Target, head-tail joining protein: MTTQKPNNTNDRLTQRELIDKAFTYLNAFKRHRALAHIKRNERDYEKANYHEMRAYQTFDSLELSLRAIQRGQRDLDGGDE

Starting antibody Fv, numbered sequentially along each chain: VH: EVKLEESGGGLVQPGGSMKLSCVASGFTFSDSYMNWVRQSPEKGLDWVAEIWSKDFGYVTHYAESVKGRFTISRDDSKNSVYLQMNNLRPEDTGIYYCTPSGGYFAYWGQGTLVTVSA VL: DVVMTQTPLSLPVSLGDQASISCRSSQSLLRSDGNTYLHWFLQKPGQSPKLLIYKVSDRFSGVPERFSGSGSGTDFTLKISRVEAEDLGVYFCSQSRSAPVTFGGGTKLEIK

Predicted starting complex, target first:
Amino acid sequence: MTTQKPNNTNDRLTQRELIDKAFTYLNAFKRHRALAHIKRNERDYEKANYHEMRAYQTFDSLELSLRAIQRGQRDLDGGDE
Amino acid sequence: EVKLEESGGGLVQPGGSMKLSCVASGFTFSDSYMNWVRQSPEKGLDWVAEIWSKDFGYVTHYAESVKGRFTISRDDSKNSVYLQMNNLRPEDTGIYYCTPSGGYFAYWGQGTLVTVSA
Amino acid sequence: DVVMTQTPLSLPVSLGDQASISCRSSQSLLRSDGNTYLHWFLQKPGQSPKLLIYKVSDRFSGVPERFSGSGSGTDFTLKISRVEAEDLGVYFCSQSRSAPVTFGGGTKLEIK
């Protein structure tokens, strides 16, 4: 089965790209939380719950991005990669 | 009333290309993330692609099975989302639906049939 | 990706029977907010899927009370207390706890 990409330089994100991606997810997380609060105050519970769900999903993506950055930094600090 | 209308499907040979369109109304399209989900008898429902709204940077995500071959895009002035499909394979055959991400995929169009066959 | 497994594949019933459909996920669908992100859809013949139940047990607008959902963690059940002809079709579970959204393989509810 060949549905996975080969492991090559085109498939890897640089540290800069990982940091940019992390900030994208952080900004999205913050905005979804703000919108959830706004919609809950408007008693639009369907939209409030939607934004809360997206906030949590975006936070998961942020956490994965931060862990990838951390692994990359350890590799650089160790000098063996 | 939320309405979603997919179009652009048809018969295509393996290796071919096709572009799907979806026109939406009845909600604030520009605030919604939009998705393509497909359905086949063999694989059931599988998510294909998502594009975020303008305020969230139009970020795109793709199922692993379609990365590099499919491109999702949107035109907020036309309340439309698109799926450009290249290098089509028989396993891409199915009914393609566009759905907004709001409300746990509460609203689906009627779908457009894509058949990839020799 | 979170794998969603439905049983049975086909469920023949008589009108008026109770029906019960199972869905299992490969990971817990609970988040720290206390919500469990498991949803149920019905696709009637010739139609697109329609949301029935979200977050395990919350009925979507206009969905009859004969539909109920239960479960927690990784094991979930959809029950139909008295099957009517309009309930026939294919039922899907899905999860939105983790991206990407994934769906079960479906359960066809049909008349004996």

All structures and binding effects here come from computation, not from experiment.

## Variant 1

Q: Light A99 has no steady contact with the target. What does light A99Q do?

A: It scores level with the start and is not kept. The glutamine packs against target Q57, and light K55 gains packing and a hydrogen bond with target N49, but these contacts bring no net gain.

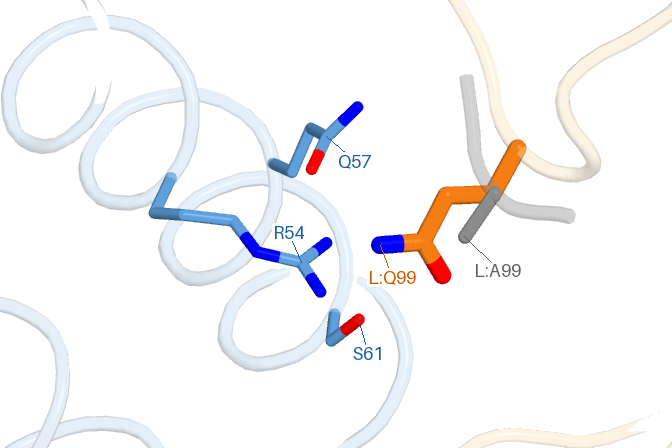
Light A99Q near target R54, Q57 and S61, with the old side chain gray, the new one orange and target residues blue. Throughout, dashed lines are the polar contacts of just the one model drawn; the text counts only contacts that most of the models share.

## Variant 2

Q: Heavy F56 nestles against target A28, R31, H32 and L35. How does heavy F56Y fare?

A: The replacement is predicted to weaken binding, and no reliable pose emerges. The added hydroxyl may suit this partly nonpolar patch poorly.

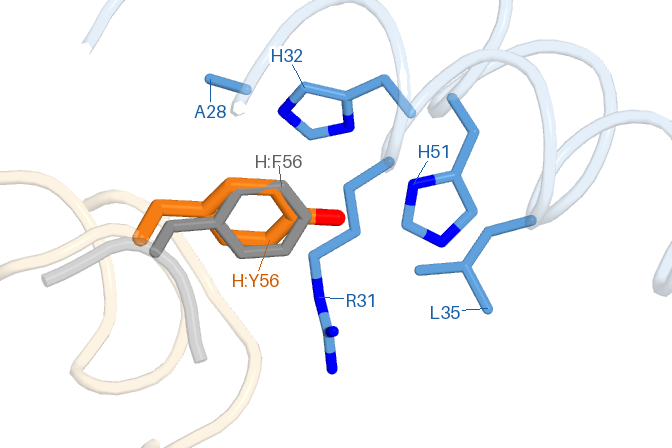
Heavy F56Y with target A28, R31, H32, L35 and H51.

## Variant 3

Q: Light D33 rests against target Y56, near the like charge of target E52. What follows from light D33E?

A: Predicted binding is about the same, so the start stays. The pose shifts, and the glutamate, longer but still negative, finds no steady contact.

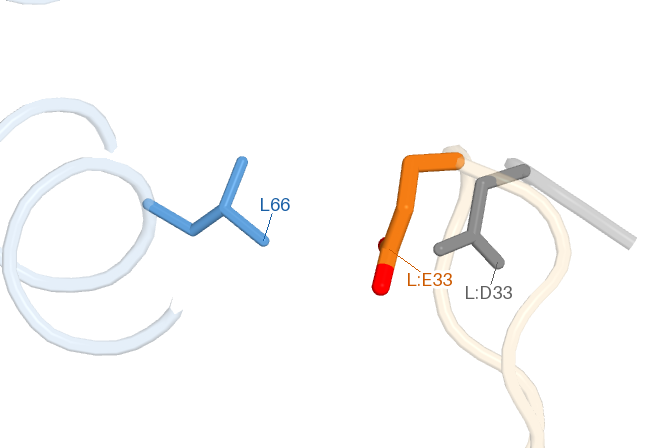
Light D33E with target L66, the old binder overlaid on the new pose.

## Variant 4

Q: Light Y37 lies against target M53. How does light Y37R compare?

A: It scores far below the start, with no dependable pose. A flexible, charged side chain is probably a poor substitute for a ring beside methionine.

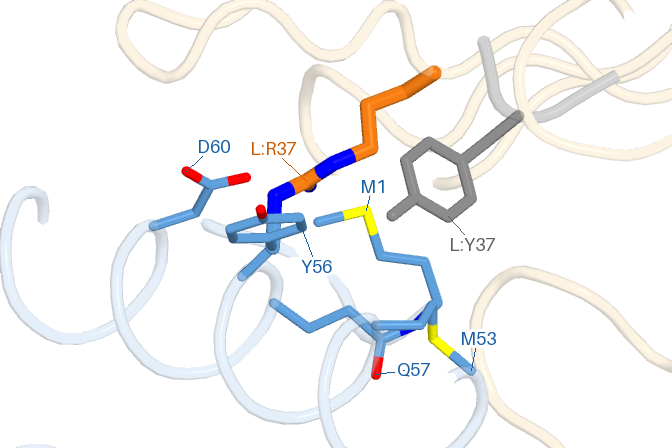
Light Y37R with target M1, M53, Y56, Q57 and D60.

## Variant 5

Q: Heavy Y104 also touches target M53. What happens with heavy Y104D?

A: The variant roughly ties with the start and is set aside. In a shifted pose, the aspartate still meets target M53. Heavy W52 gains contact with target T58 while light R31 loses its hydrogen bond to the target Y56 backbone, changes that may offset each other.

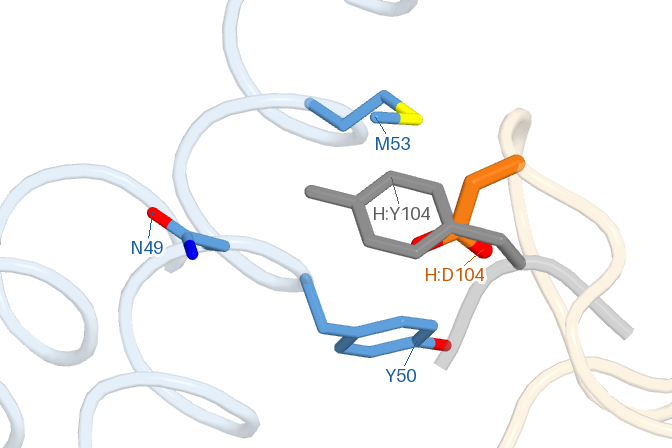
Heavy Y104D with target N49, Y50 and M53.

## Variant 6

Q: Heavy F56L replaces the ring that contacts target A28, R31, H32 and L35. What is the effect?

A: It is predicted to weaken binding greatly, and the pose is uncertain. Since tyrosine also falls short, the patch seems to prefer a side chain that is both aromatic and nonpolar.

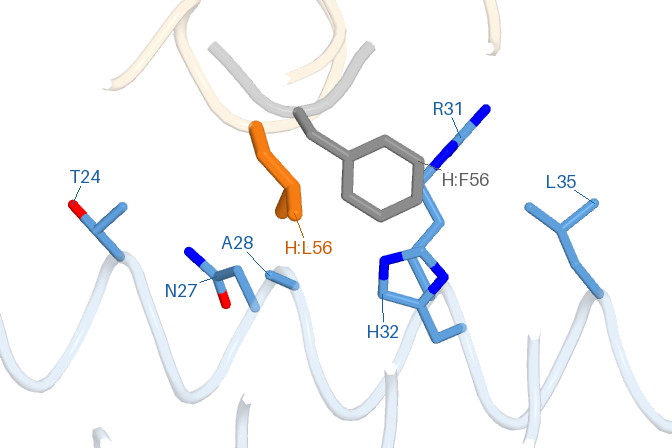
Heavy F56L overlaid on the earlier pose, with target T24, N27, A28, R31, H32 and L35.

## Variant 7

Q: Heavy G102, in CDR-H3, only grazes target Y50. What does heavy G102E do?

A: It scores above the start and becomes the best design so far. The pose shifts, and the glutamate lies against target Y50, probably offering the ring a surface that glycine lacks.

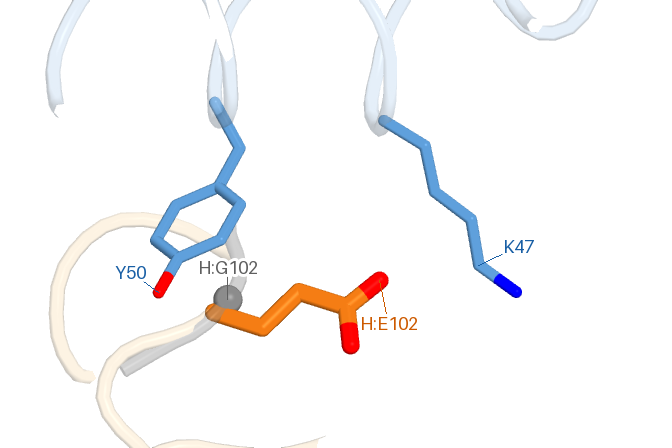
Heavy G102E with target K47 and Y50.

## Variant 8

Q: Heavy E102 contacts target Y50, and heavy Y104 contacts target M53. How do heavy E102P and Y104K fare together?

A: The pair scores below the best design so far and cannot be placed reliably. Proline may distort the loop, or lysine may suit the methionine poorly, but their effects cannot be separated.

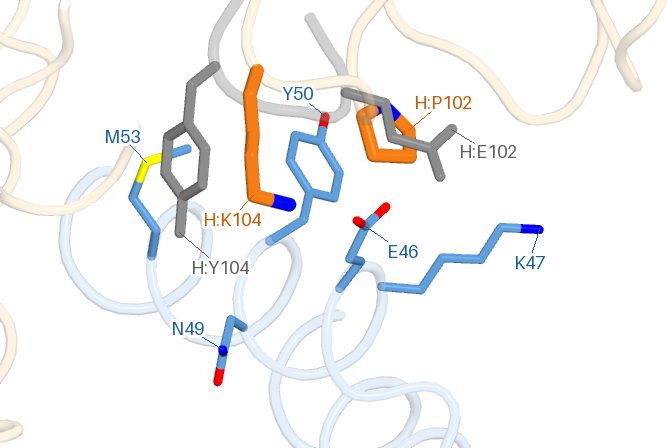
Heavy E102P and Y104K with target E46, K47, N49, Y50 and M53.

## Variant 9

Q: Heavy Y33 hydrogen-bonds to target H32 and packs against target H32 and R54. What comes of heavy Y33I?

A: Predicted binding hardly moves, and the tyrosine stays. Isoleucine keeps only the packing with target R54, which suggests that this position's contacts with target H32 are dispensable.

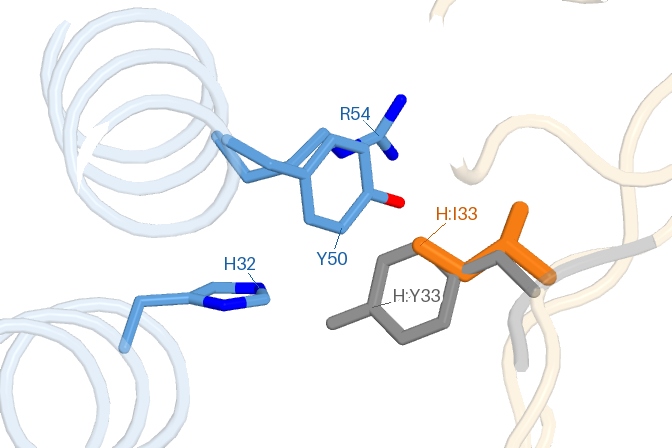
Heavy Y33I with target H32, Y50 and R54.

## Variant 10

Q: Heavy E102 meets target Y50, and light Y37 meets target M53. What if heavy E102K is combined with light Y37G?

A: Together they are predicted to weaken binding sharply, leaving no trustworthy pose. Lysine may be repelled by target K47, and glycine removes the ring beside target M53. Either could be responsible.

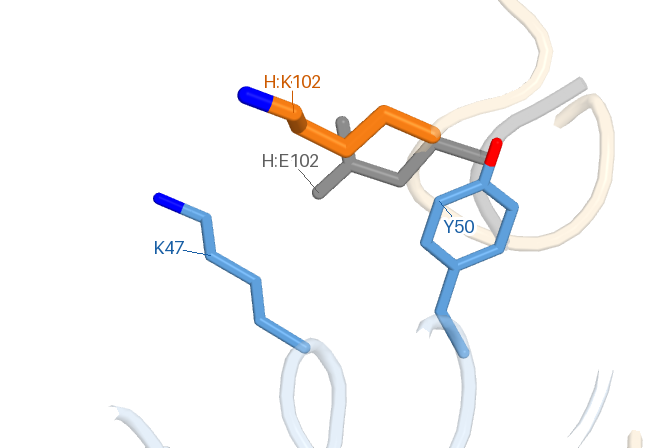
Heavy E102K with target K47 and Y50.

## Variant 11

Q: Heavy G103 brushes target Y50, while light A99 has no steady partner. What do heavy G103P and light A99Q do together?

A: The variant scores above the best design so far, and both replacements carry forward. The proline contacts target E46, the glutamine packs and hydrogen-bonds with target Q57, and heavy E102 gains a salt bridge to target K47. Proline may steady the loop. Light A99Q alone was neutral, but in an earlier design, so neither replacement earns sole credit.

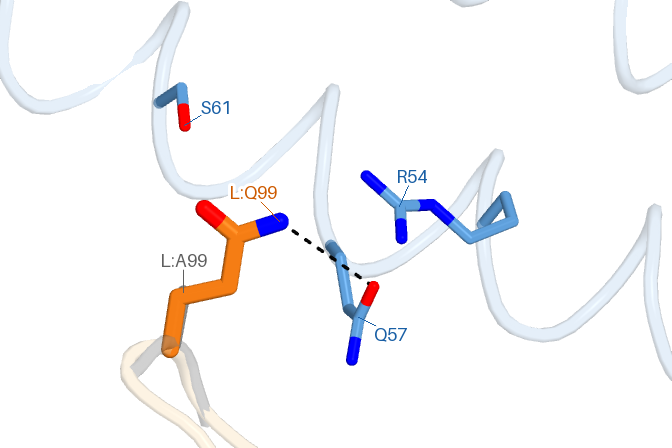
Light A99Q with target R54, Q57 and S61.

## Variant 12

Q: Heavy S101 sits against target Y50, and heavy P103 against target E46. How do heavy S101I and P103D fare?

A: They score far below the best design so far, with the pose unresolved. Isoleucine could crowd target Y50, aspartate could repel target E46, or both.

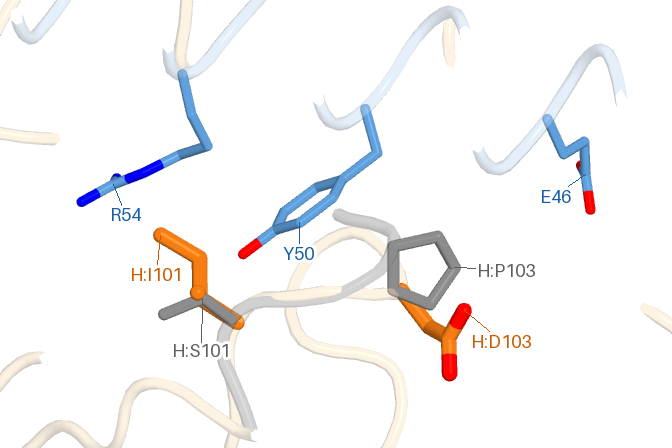
Heavy S101I and P103D with target E46, Y50 and R54.

## Variant 13

Q: Heavy F56 still touches target A28, R31, H32 and L35. What does heavy F56Y do in the current design?

A: Here it is predicted to weaken binding greatly. Tyrosine keeps the other contacts but loses target L35, and heavy P103 comes away from target E46. The hydroxyl plausibly stops the ring from settling beside the leucine.

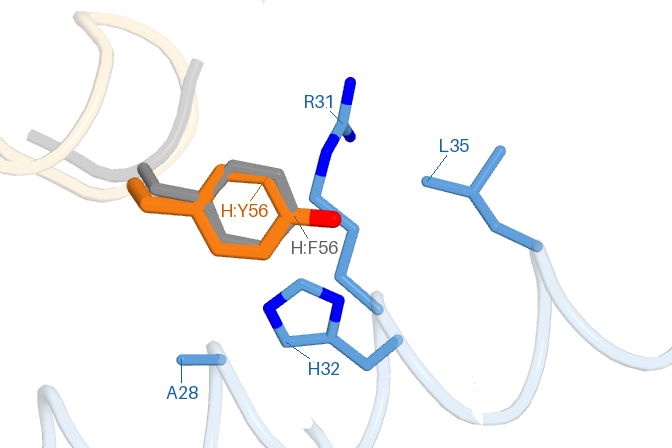
Heavy F56Y with target A28, R31, H32 and L35.

## Variant 14

Q: Heavy P103 contacts target E46, and light Q99 packs and hydrogen-bonds with target Q57. What follows from heavy P103S with light Q99F?

A: The pair scores about even with the best design so far and is not adopted. Serine only skims target E46, as phenylalanine does target R54 and Q57. Heavy E102 loses its salt bridge to target K47, but light R97 gains one to target D60, perhaps compensating.

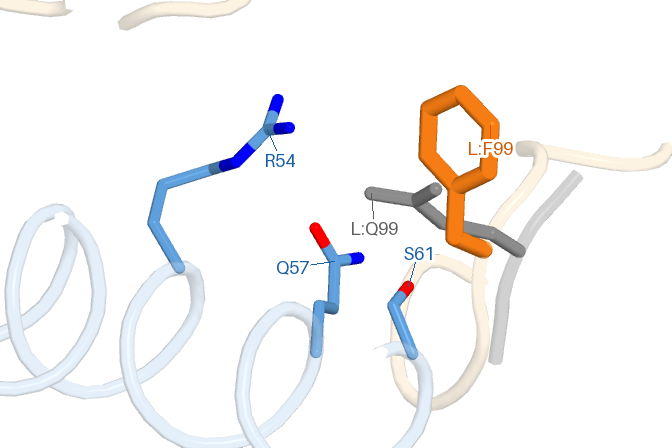
Light Q99F with target R54, Q57 and S61.

## Variant 15

Q: Light D33, in CDR-L1, leans on target Y56. What is the effect of light D33N?

A: It is predicted to strengthen binding and is kept. Asparagine retains the packing, hydrogen-bonds to target E52 and makes a backbone hydrogen bond with target Y56. Light S32 also bonds to that tyrosine, though heavy P103 loses contact with target E46. The likely reason for the gain is that a neutral amide can donate a hydrogen bond to an acid that aspartate and glutamate would repel.

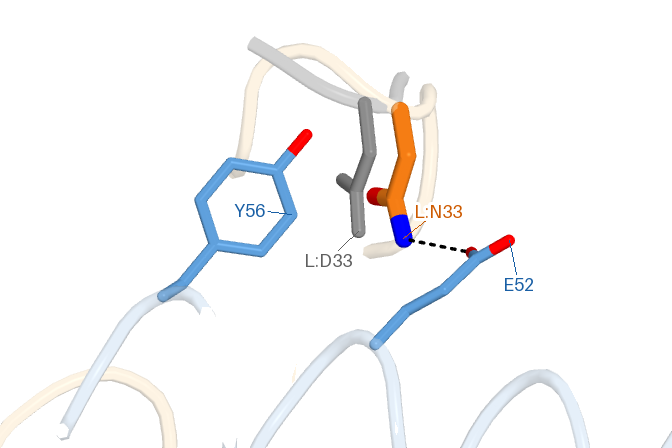
Light D33N with target E52 and Y56.

## Variant 16

Q: Light Q99 now rests against target Q57. How does light Q99K compare?

A: Predicted binding is essentially unchanged, so glutamine remains. Lysine keeps the contact and sits near the like charge of target R54, apparently at little cost.

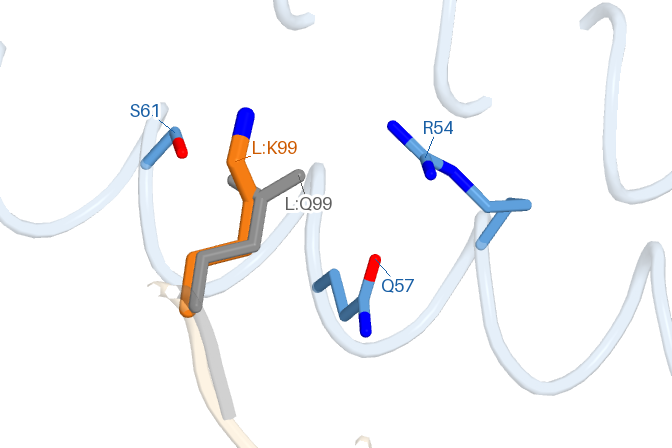
Light Q99K with target R54, Q57 and S61.

## Variant 17

Q: Heavy Y33 touches target H32 and R54, hydrogen-bonding to the histidine, and heavy Y104 touches target M53. What do heavy Y33D and Y104W do?

A: This variant scores far below the best design so far and has no reliable pose. Each position tolerated a different replacement earlier. Aspartate may lack the nonpolar bulk that tyrosine and isoleucine share, or tryptophan may be too large.

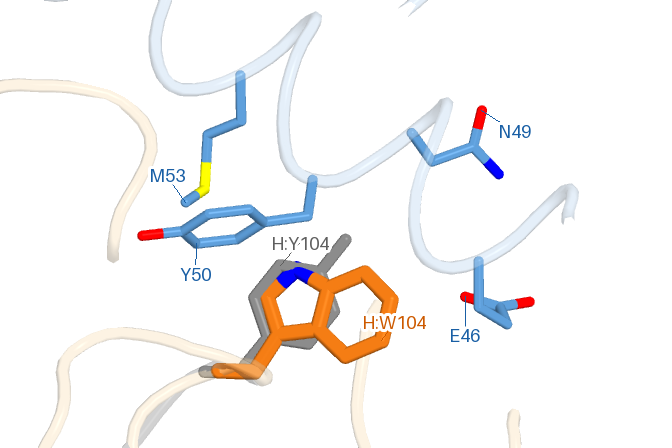
Heavy Y104W overlaid on the earlier pose, with target E46, N49, Y50 and M53.

## What the predictions favor

The overall best design carries heavy G102E and G103P with light D33N and A99Q. It scores far above the start, and its interface is predicted with confidence.

Its sequence: VH: EVKLEESGGGLVQPGGSMKLSCVASGFTFSDSYMNWVRQSPEKGLDWVAEIWSKDFGYVTHYAESVKGRFTISRDDSKNSVYLQMNNLRPEDTGIYYCTPSEPYFAYWGQGTLVTVSA VL: DVVMTQTPLSLPVSLGDQASISCRSSQSLLRSNGNTYLHWFLQKPGQSPKLLIYKVSDRFSGVPERFSGSGSGTDFTLKISRVEAEDLGVYFCSQSRSQPVTFGGGTKLEIK

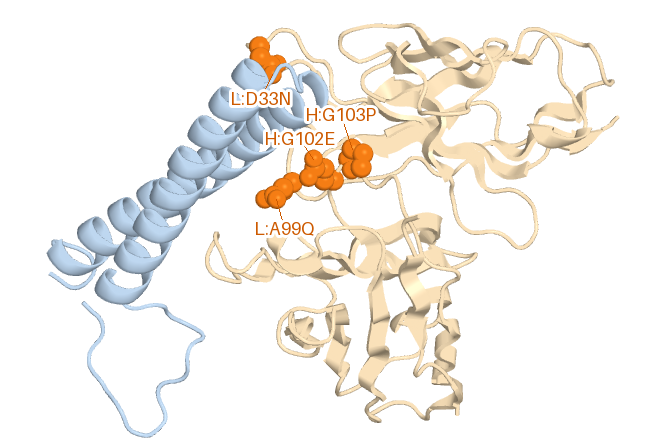
The final complex, with the target pale blue, the binder pale orange and side chains that differ from the start as orange spheres.

The predictions favor aromatic rings against the target's helices, most clearly phenylalanine at heavy 56, beside target A28 and L35, and tyrosine at light 37, beside target M53. Heavy W52 on target Y25 and A28 also appears in both the starting and final designs, as do salt bridges from heavy E50, heavy D55 and light R31 to target R54, R31 and D60 respectively, though no variant tests these positions.

They also favor glutamate at heavy 102, by target K47 and Y50, and a neutral amide at light 33, by target E52 and Y56. Proline at heavy 103 and glutamine at light 99 help as a pair, although serine and phenylalanine there score similarly.

The replacements to avoid are leucine or tyrosine at heavy 56 and arginine at light 37. Placing lysine at heavy 102 or aspartate at heavy 103, each near a like charge on the target, also looks unfavorable, but that evidence comes only from paired replacements.